The starting design is an 81-residue minibinder that lays two helices against its target, the uncharacterized 14.6 kDa protein in the sodA1 3' region of Leptolyngbya boryana. All structures here are computed, and each outcome comes from comparing predicted interfaces, with nothing measured.

Target: MQTLAQMDILVVDDDPDTRDLLRFMLEDEGAIVTVAPNAKEALSLLERELPKLLVSDVAMPEMDGFELIGRVRELPKGETLPAIALTAYAREEDRQAALRSGFNDYLTKPVDPLELIRLVQQYCLAFPPDA

Starting design: STVRITVRFEGDDPEQLRQAVEWLLTIARRLGLDVEVRVEGDTVTIEVRGLSPRQATALAAYVRIIARELGLEVRVEVRTD

This is the structural model for those sequences.
């Protein structure tokens, strides 16, 4: 059953293994997945068209995920774009930092496949398509 | 055509080896893949069969991520059937 059929999702991570894994898992559920290897390319894509959901690594060279989400929240309709942070840090302070920066939720690395799908479904289905 | 992957995890922390095997088995079984596990001291060998090329790419990526996160040595061999 494809629970994410036709949902446009942008995945941003500088690790090619993570990009390959997340793309496969989300596409296996029917999503249309675009990947970006860094925040600069992600912003270029986001400025052209917003996805239904952004999934972004926090720890990226040059522009990190905190700066990326800050820029996204300044885009037209970007203030309400659902966004999930990927973080290696499980401390409460790190979780709160992601939420304060503008992400709606987070996943700890290494990504649990079942938690990924569950969380993505939650945000894609809870935020109906833009009118 | 189907692909098989042979994964060898090595490490001296049995809990990390167990965790790696558990995560790999979870995804392999979700995908309906044929799995065989052998344990020999500090080495665990897992063979997964029946993969499409896309599944093989994803599984290899997952295995490398697991090994890096858990501090395990890993060797991945991929063969077409």
């Amino acid at each position: 059953m494809q629970t994410l059929a036709q949902m446009d999702i942008l995945v941003v991570d500088d690790d090619p293994d993570t990009r390959d894994l997340l793309r496969f898992m989300l596409e296996d559920e029917g999503a249309i997945v675009t990947v970006a290897p860094n925040a600069k390319e992600a912003l270029s894509l986001l400025e052209r068209e917003l996805p239904k959901l952004l999934v972004s690594d926090v720890a990226m060279p040059e522009m990190d995920g905190f700066e990326l989400i800050g820029r996204v929240r300044e885009l037209p309709k970007g203030e309400t774009l659902p966004a999930i942070a990927l973080t290696a840090y499980a401390r409460e302070e790190d979780r709160q930092a992601a939420l304060r920066s503008g992400f709606n939720d987070y996943l700890t690395k290494p990504v649990d496949p079942l938690e990924l799908i569950r969380l993505v479904q939650q945000y894609c289905l809870a935020f109906p398509p833009d009118a | 055509s189907t692909v098989r992957i042979t994964v060898r995890f090595e490490g001296d922390d049995p809990e990390q080896l167990r965790q790696a095997v558990e995560w790999l088995l979870t995804i392999a079984r979700r995908l309906g893949l044929d799995v065989e596990v052998r344990v020999e001291g500090d080495t665990v060998t897992i063979e997964v069969r029946g993969l499409s090329p896309r599944q093989a790419t994803a599984l290899a990526a997952y295995v490398r991520i697991i090994a890096r996160e858990l501090g395990l040595e890993v060797r991945v061999e991929v063969r077409t059937d």

On the binder's first helix, W23 lies against the target's P110–D112 loop, R30 pairs with target E29, and L31 meets target F24. The second helix runs across target F24, L21 and T18, with R54, R64 and R68 forming salt bridges to target acids on either side. Every mutation below is in the binder, and the starting design is the first reference.

Q: What do L24→I, L59→I and I65→M do together? Neither leucine holds a target contact, while I65, on the second helix, touches target D17, T18 and L21.

A: The variant is predicted to be neutral, so the reference stays. M65 keeps target L21 but trades D17 and T18 for P110 and V111, and binder Y62, I66 and E69 gain contacts with that same loop. The gains and losses may cancel.

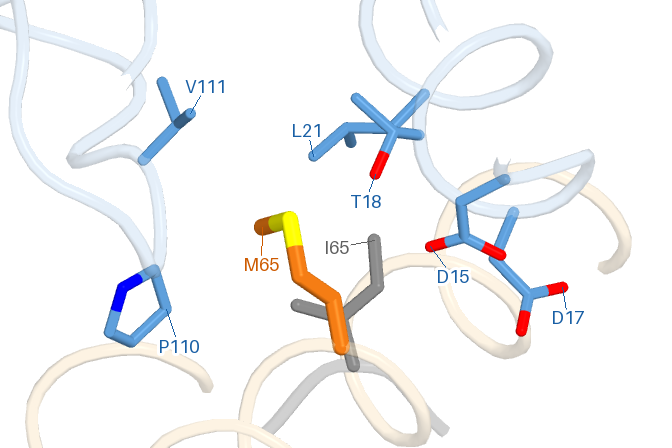
I65→M near target D17, T18, L21, P110 and V111, with the old side chain gray, the new one orange and target residues blue. Dashes in these pictures mark polar contacts in a single prediction; the discussion ignores those that don't recur across predictions.

Q: What about W23→I, R30→H and A61→N? W23 covers the target's P110 loop, R30 reaches target E29 and L114, and A61, on the second helix, rests against target D17.

A: This variant ranks lower and is dropped. It cannot be placed reliably on the target, so its contacts are unknown. A lost aromatic ring, a lost salt bridge or crowding at position 61 could each be responsible.

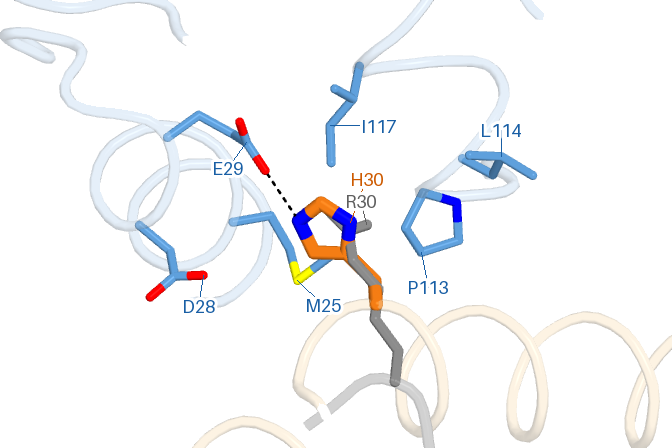
R30→H beside target D28, E29 and L114.

Q: How does the design respond to L24→I, T26→R, L59→I and R79→E? The first three sit in the helices and the other on the fourth strand, all without steady target contact.

A: It ranks far higher and becomes the reference. Of the new side chains only R26 engages the target, through a salt bridge with D112. That charge pair is the likeliest explanation, though it is not tested alone.

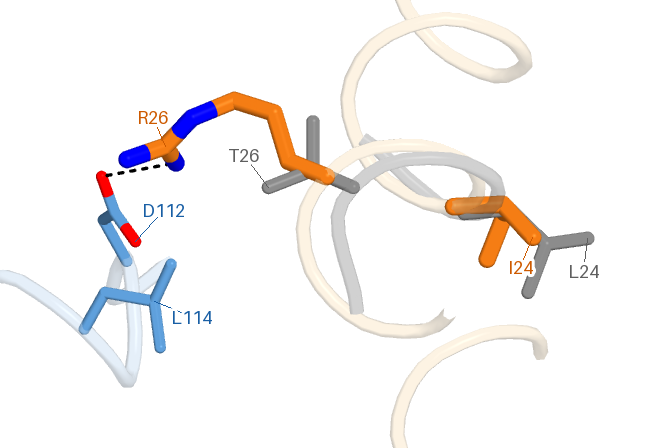
T26→R and L24→I with target D112 and L114.

Q: What follows from W23→F, T57→K and E69→Y? W23 and second-helix E69 both touch target P110, while T57, also on the second helix, meets target D20.

A: The set is predicted to be slightly beneficial and is carried forward. F23 and Y69 stay against target P110, joined by binder I66, while K57 only grazes target D20. Aromatic faces suit a proline ring, which may account for the small gain.

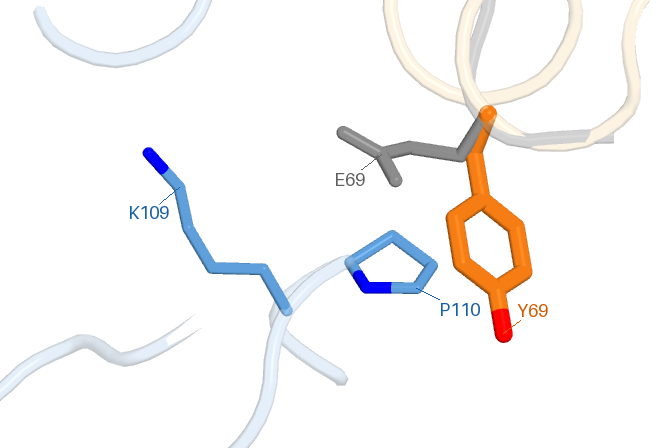
E69→Y beside target K109 and P110.

Q: Suppose the mutations are F23→I, L31→M and A58→L. F23 contacts target P110, and L31 and A58 meet target F24 from different helices. What happens?

A: The variant ranks far lower, has no dependable docking position, and is discarded. Leucine may be too bulky where alanine sits close to target F24, although the other two mutations could also contribute.

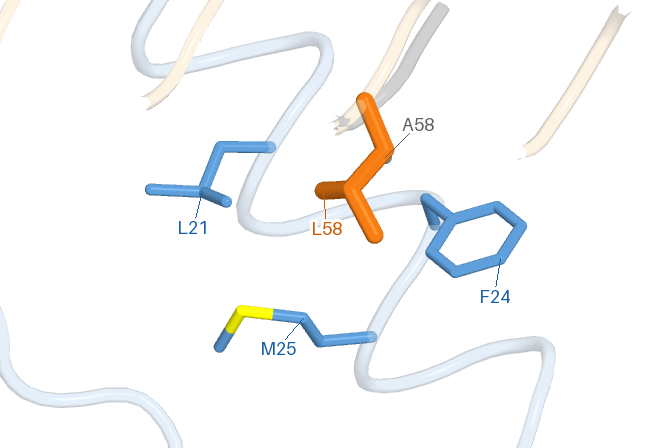
A58→L near target L21, F24 and M25.

Q: Where do Q19→A and F23→W, both on the first helix, leave the design? Q19 has no lasting target contact, and F23 leans on target P110.

A: It ranks level with the reference, which is retained. W23 touches target D112 as well as P110, and A19 makes no steady contact. The smaller ring apparently supplies what this site needs.

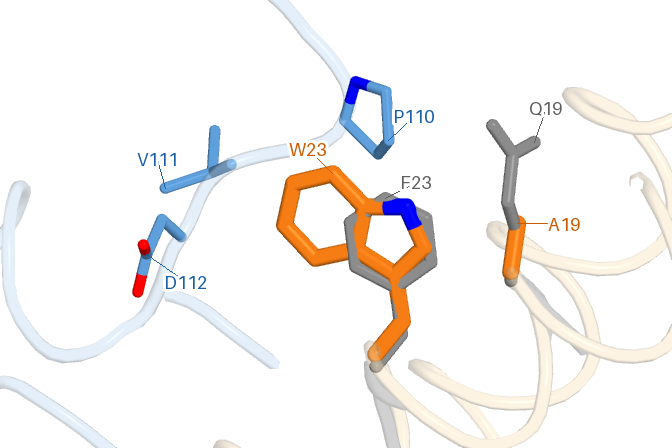
F23→W and Q19→A with target P110, V111 and D112.

Q: What is the effect of R30→Y with Y62→W? R30 pairs with target E29 and touches L114, and second-helix Y62 lies against target L21 and P113.

A: The pair is predicted to be deleterious and is not kept. Y30 hydrogen-bonds to target E29 and meets M25, L114 and I117, and W62 adds target V111. However, binder F23 and I66 both lose target P110. Perhaps the larger ring at 62 shifts that loop, but the two mutations are not separated here.

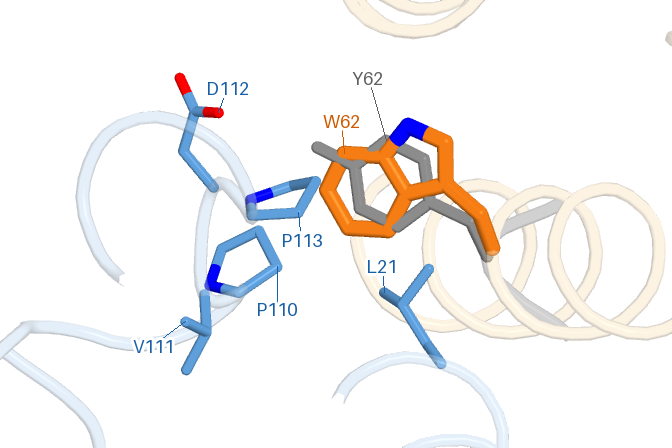
Y62→W among target L21, V111 and P113.

Q: F23 and Y69 both rest on target P110. How do F23→W and Y69→H fare?

A: They are predicted to be neutral, leaving the reference unchanged. Both new rings keep target P110, although binder I66 loses it. The proline seems to accept several kinds of aromatic partner.

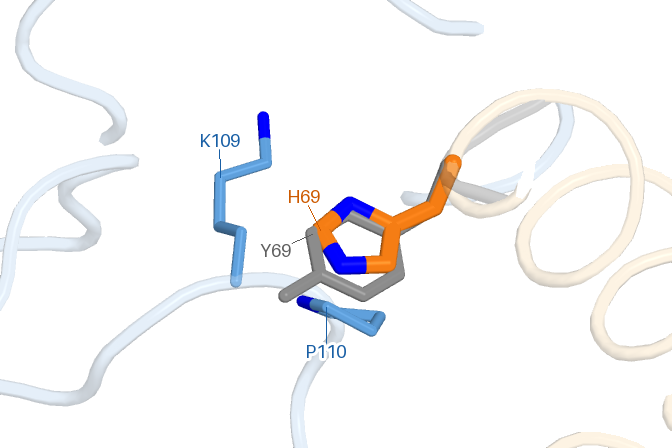
Y69→H beside target K109 and P110.

Q: And if F23→W is paired with V63→I? F23 touches target P110, whereas second-helix V63 has no regular partner on the target.

A: The ranking is about the same, and neither mutation is kept. W23 holds target P110, binder I66 slips off it, and I63 stays out of the interface. Again, the extra bulk of tryptophan appears to add little.

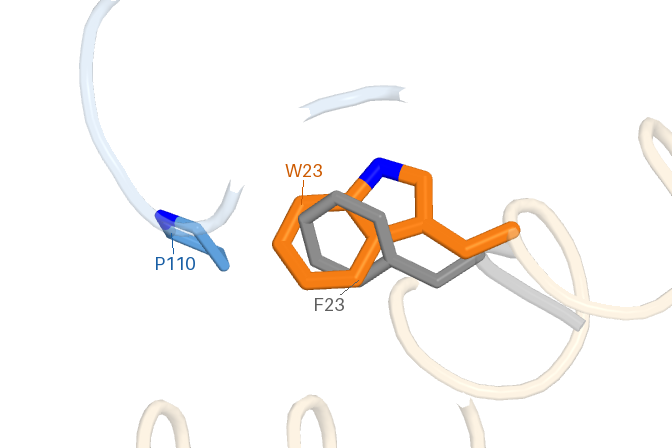
F23→W against target P110.

Q: What comes of R30→Y, Y69→F and T80→E? R30 contacts target E29 and L114, Y69 contacts target P110, and T80, on the fourth strand, has no steady contact.

A: This variant ranks higher and takes over as the reference. Y30 hydrogen-bonds to target D28 and E29 and lies against P113 and I117. F69 keeps target P110, while binder Y62 loses target P113 and binder I66 loses target P110. Tyrosine plausibly suits a site where acids border nonpolar side chains. Yet R30→Y also appears in the lower-ranked variant with Y62→W, so its companions matter and it cannot take sole credit.

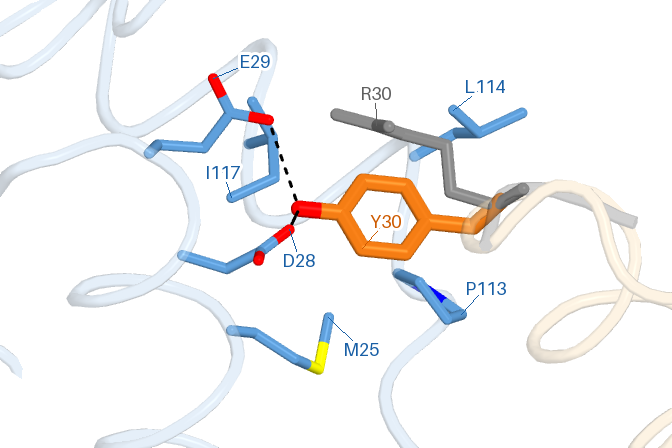
R30→Y among target D28, E29, P113 and I117.

Q: How do A60→R on the second helix and V78→I on the fourth strand compare? Neither original residue consistently touches the target.

A: The prediction is neutral, and the reference stands. Neither new side chain engages the target, which probably explains the result. Elsewhere, binder Y62 and F69 pick up target P113 and K109 respectively, and binder Y30 loses its hydrogen bond to target D28.

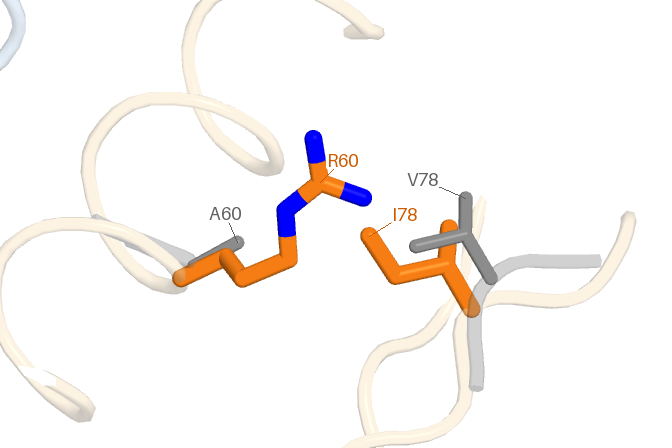
A60→R and V78→I, with no target residue near enough to draw.

Q: A61 sits against target D17. What does A61→Y do on its own?

A: It is predicted to be strongly deleterious and is rejected. No trustworthy arrangement of the complex emerges. The likely cause is that a large ring cannot fit where the second helix runs close to the target.

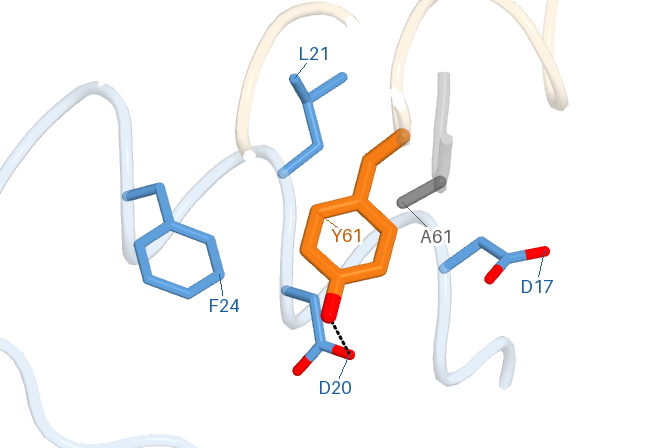
A61→Y near target D17, D20, L21 and F24.

Q: What about F69→Y, which adds a hydroxyl to a ring resting on target P110?

A: The variant ranks about level, so F69 stays. Y69 keeps the proline contact, suggesting that the ring matters more than the hydroxyl. Other contacts shuffle: binder Y30, for example, gains target M25 but gives up D28 and P113. By implication, the earlier gain probably owes more to R30→Y or T80→E than to Y69→F.

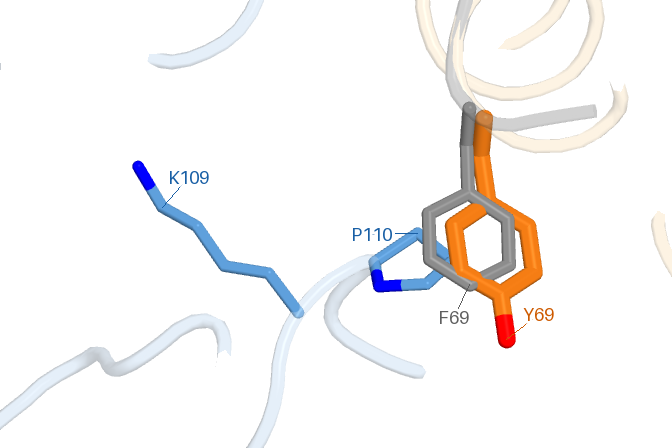
F69→Y beside target K109 and P110.

Q: How does A61→S fare, replacing the alanine that touches target D17?

A: It is predicted to be neutral, and the reference keeps alanine. S61 still touches target D17. Set beside tyrosine, serine suggests that this position tolerates some polarity provided the side chain stays small.

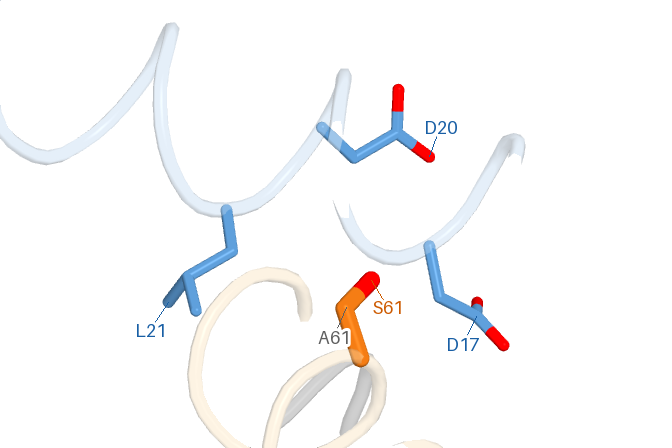
A61→S near target D17, D20 and L21.

The best design overall is the reference established by R30→Y, Y69→F and T80→E. Relative to the start it carries W23→F, L24→I, T26→R, R30→Y, T57→K, L59→I, E69→F, R79→E and T80→E. It ranks far higher than the starting design, and its interface is predicted with confidence.

Final design: STVRITVRFEGDDPEQLRQAVEFILRIARYLGLDVEVRVEGDTVTIEVRGLSPRQAKAIAAYVRIIARFLGLEVRVEVEED

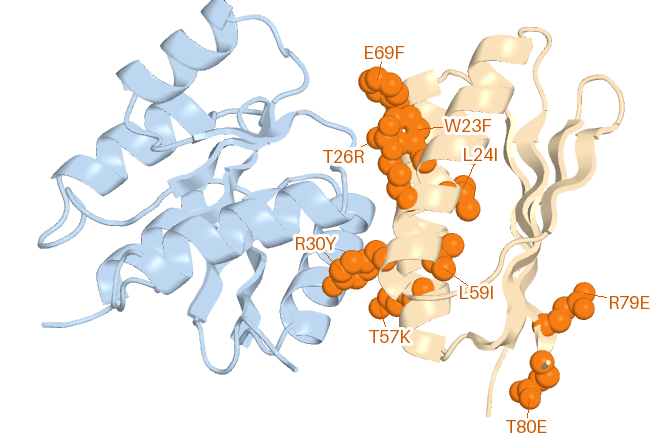
The final complex, with the target pale blue, the binder pale orange and side chains that differ from the start as orange spheres.

The predictions favor a binder that covers this target's nonpolar patch and meets the surrounding acids with arginines. Binder R26, which pairs with target D112, arrives with the largest gain. Binder R54 pairs with target E27, R64 with target D17, and R68 with target D15 and D17, though these three are never varied. In the middle, binder L31, Q55 and A58 cover target F24, and binder Y62 and I65 cover target L21.

Target P110 appears to favor aromatic rings at binder positions 23 and 69, with little preference among those tried. Tyrosine at binder position 30 can serve both the target's D28 and E29 and its P113 and I117. Binder position 61 is best kept small, as alanine or serine, and tyrosine there is the clearest thing to avoid. Isoleucine at 23, leucine at 58, asparagine at 61 and tryptophan at 62 also deserve caution, although each ranks lower only in company with other mutations.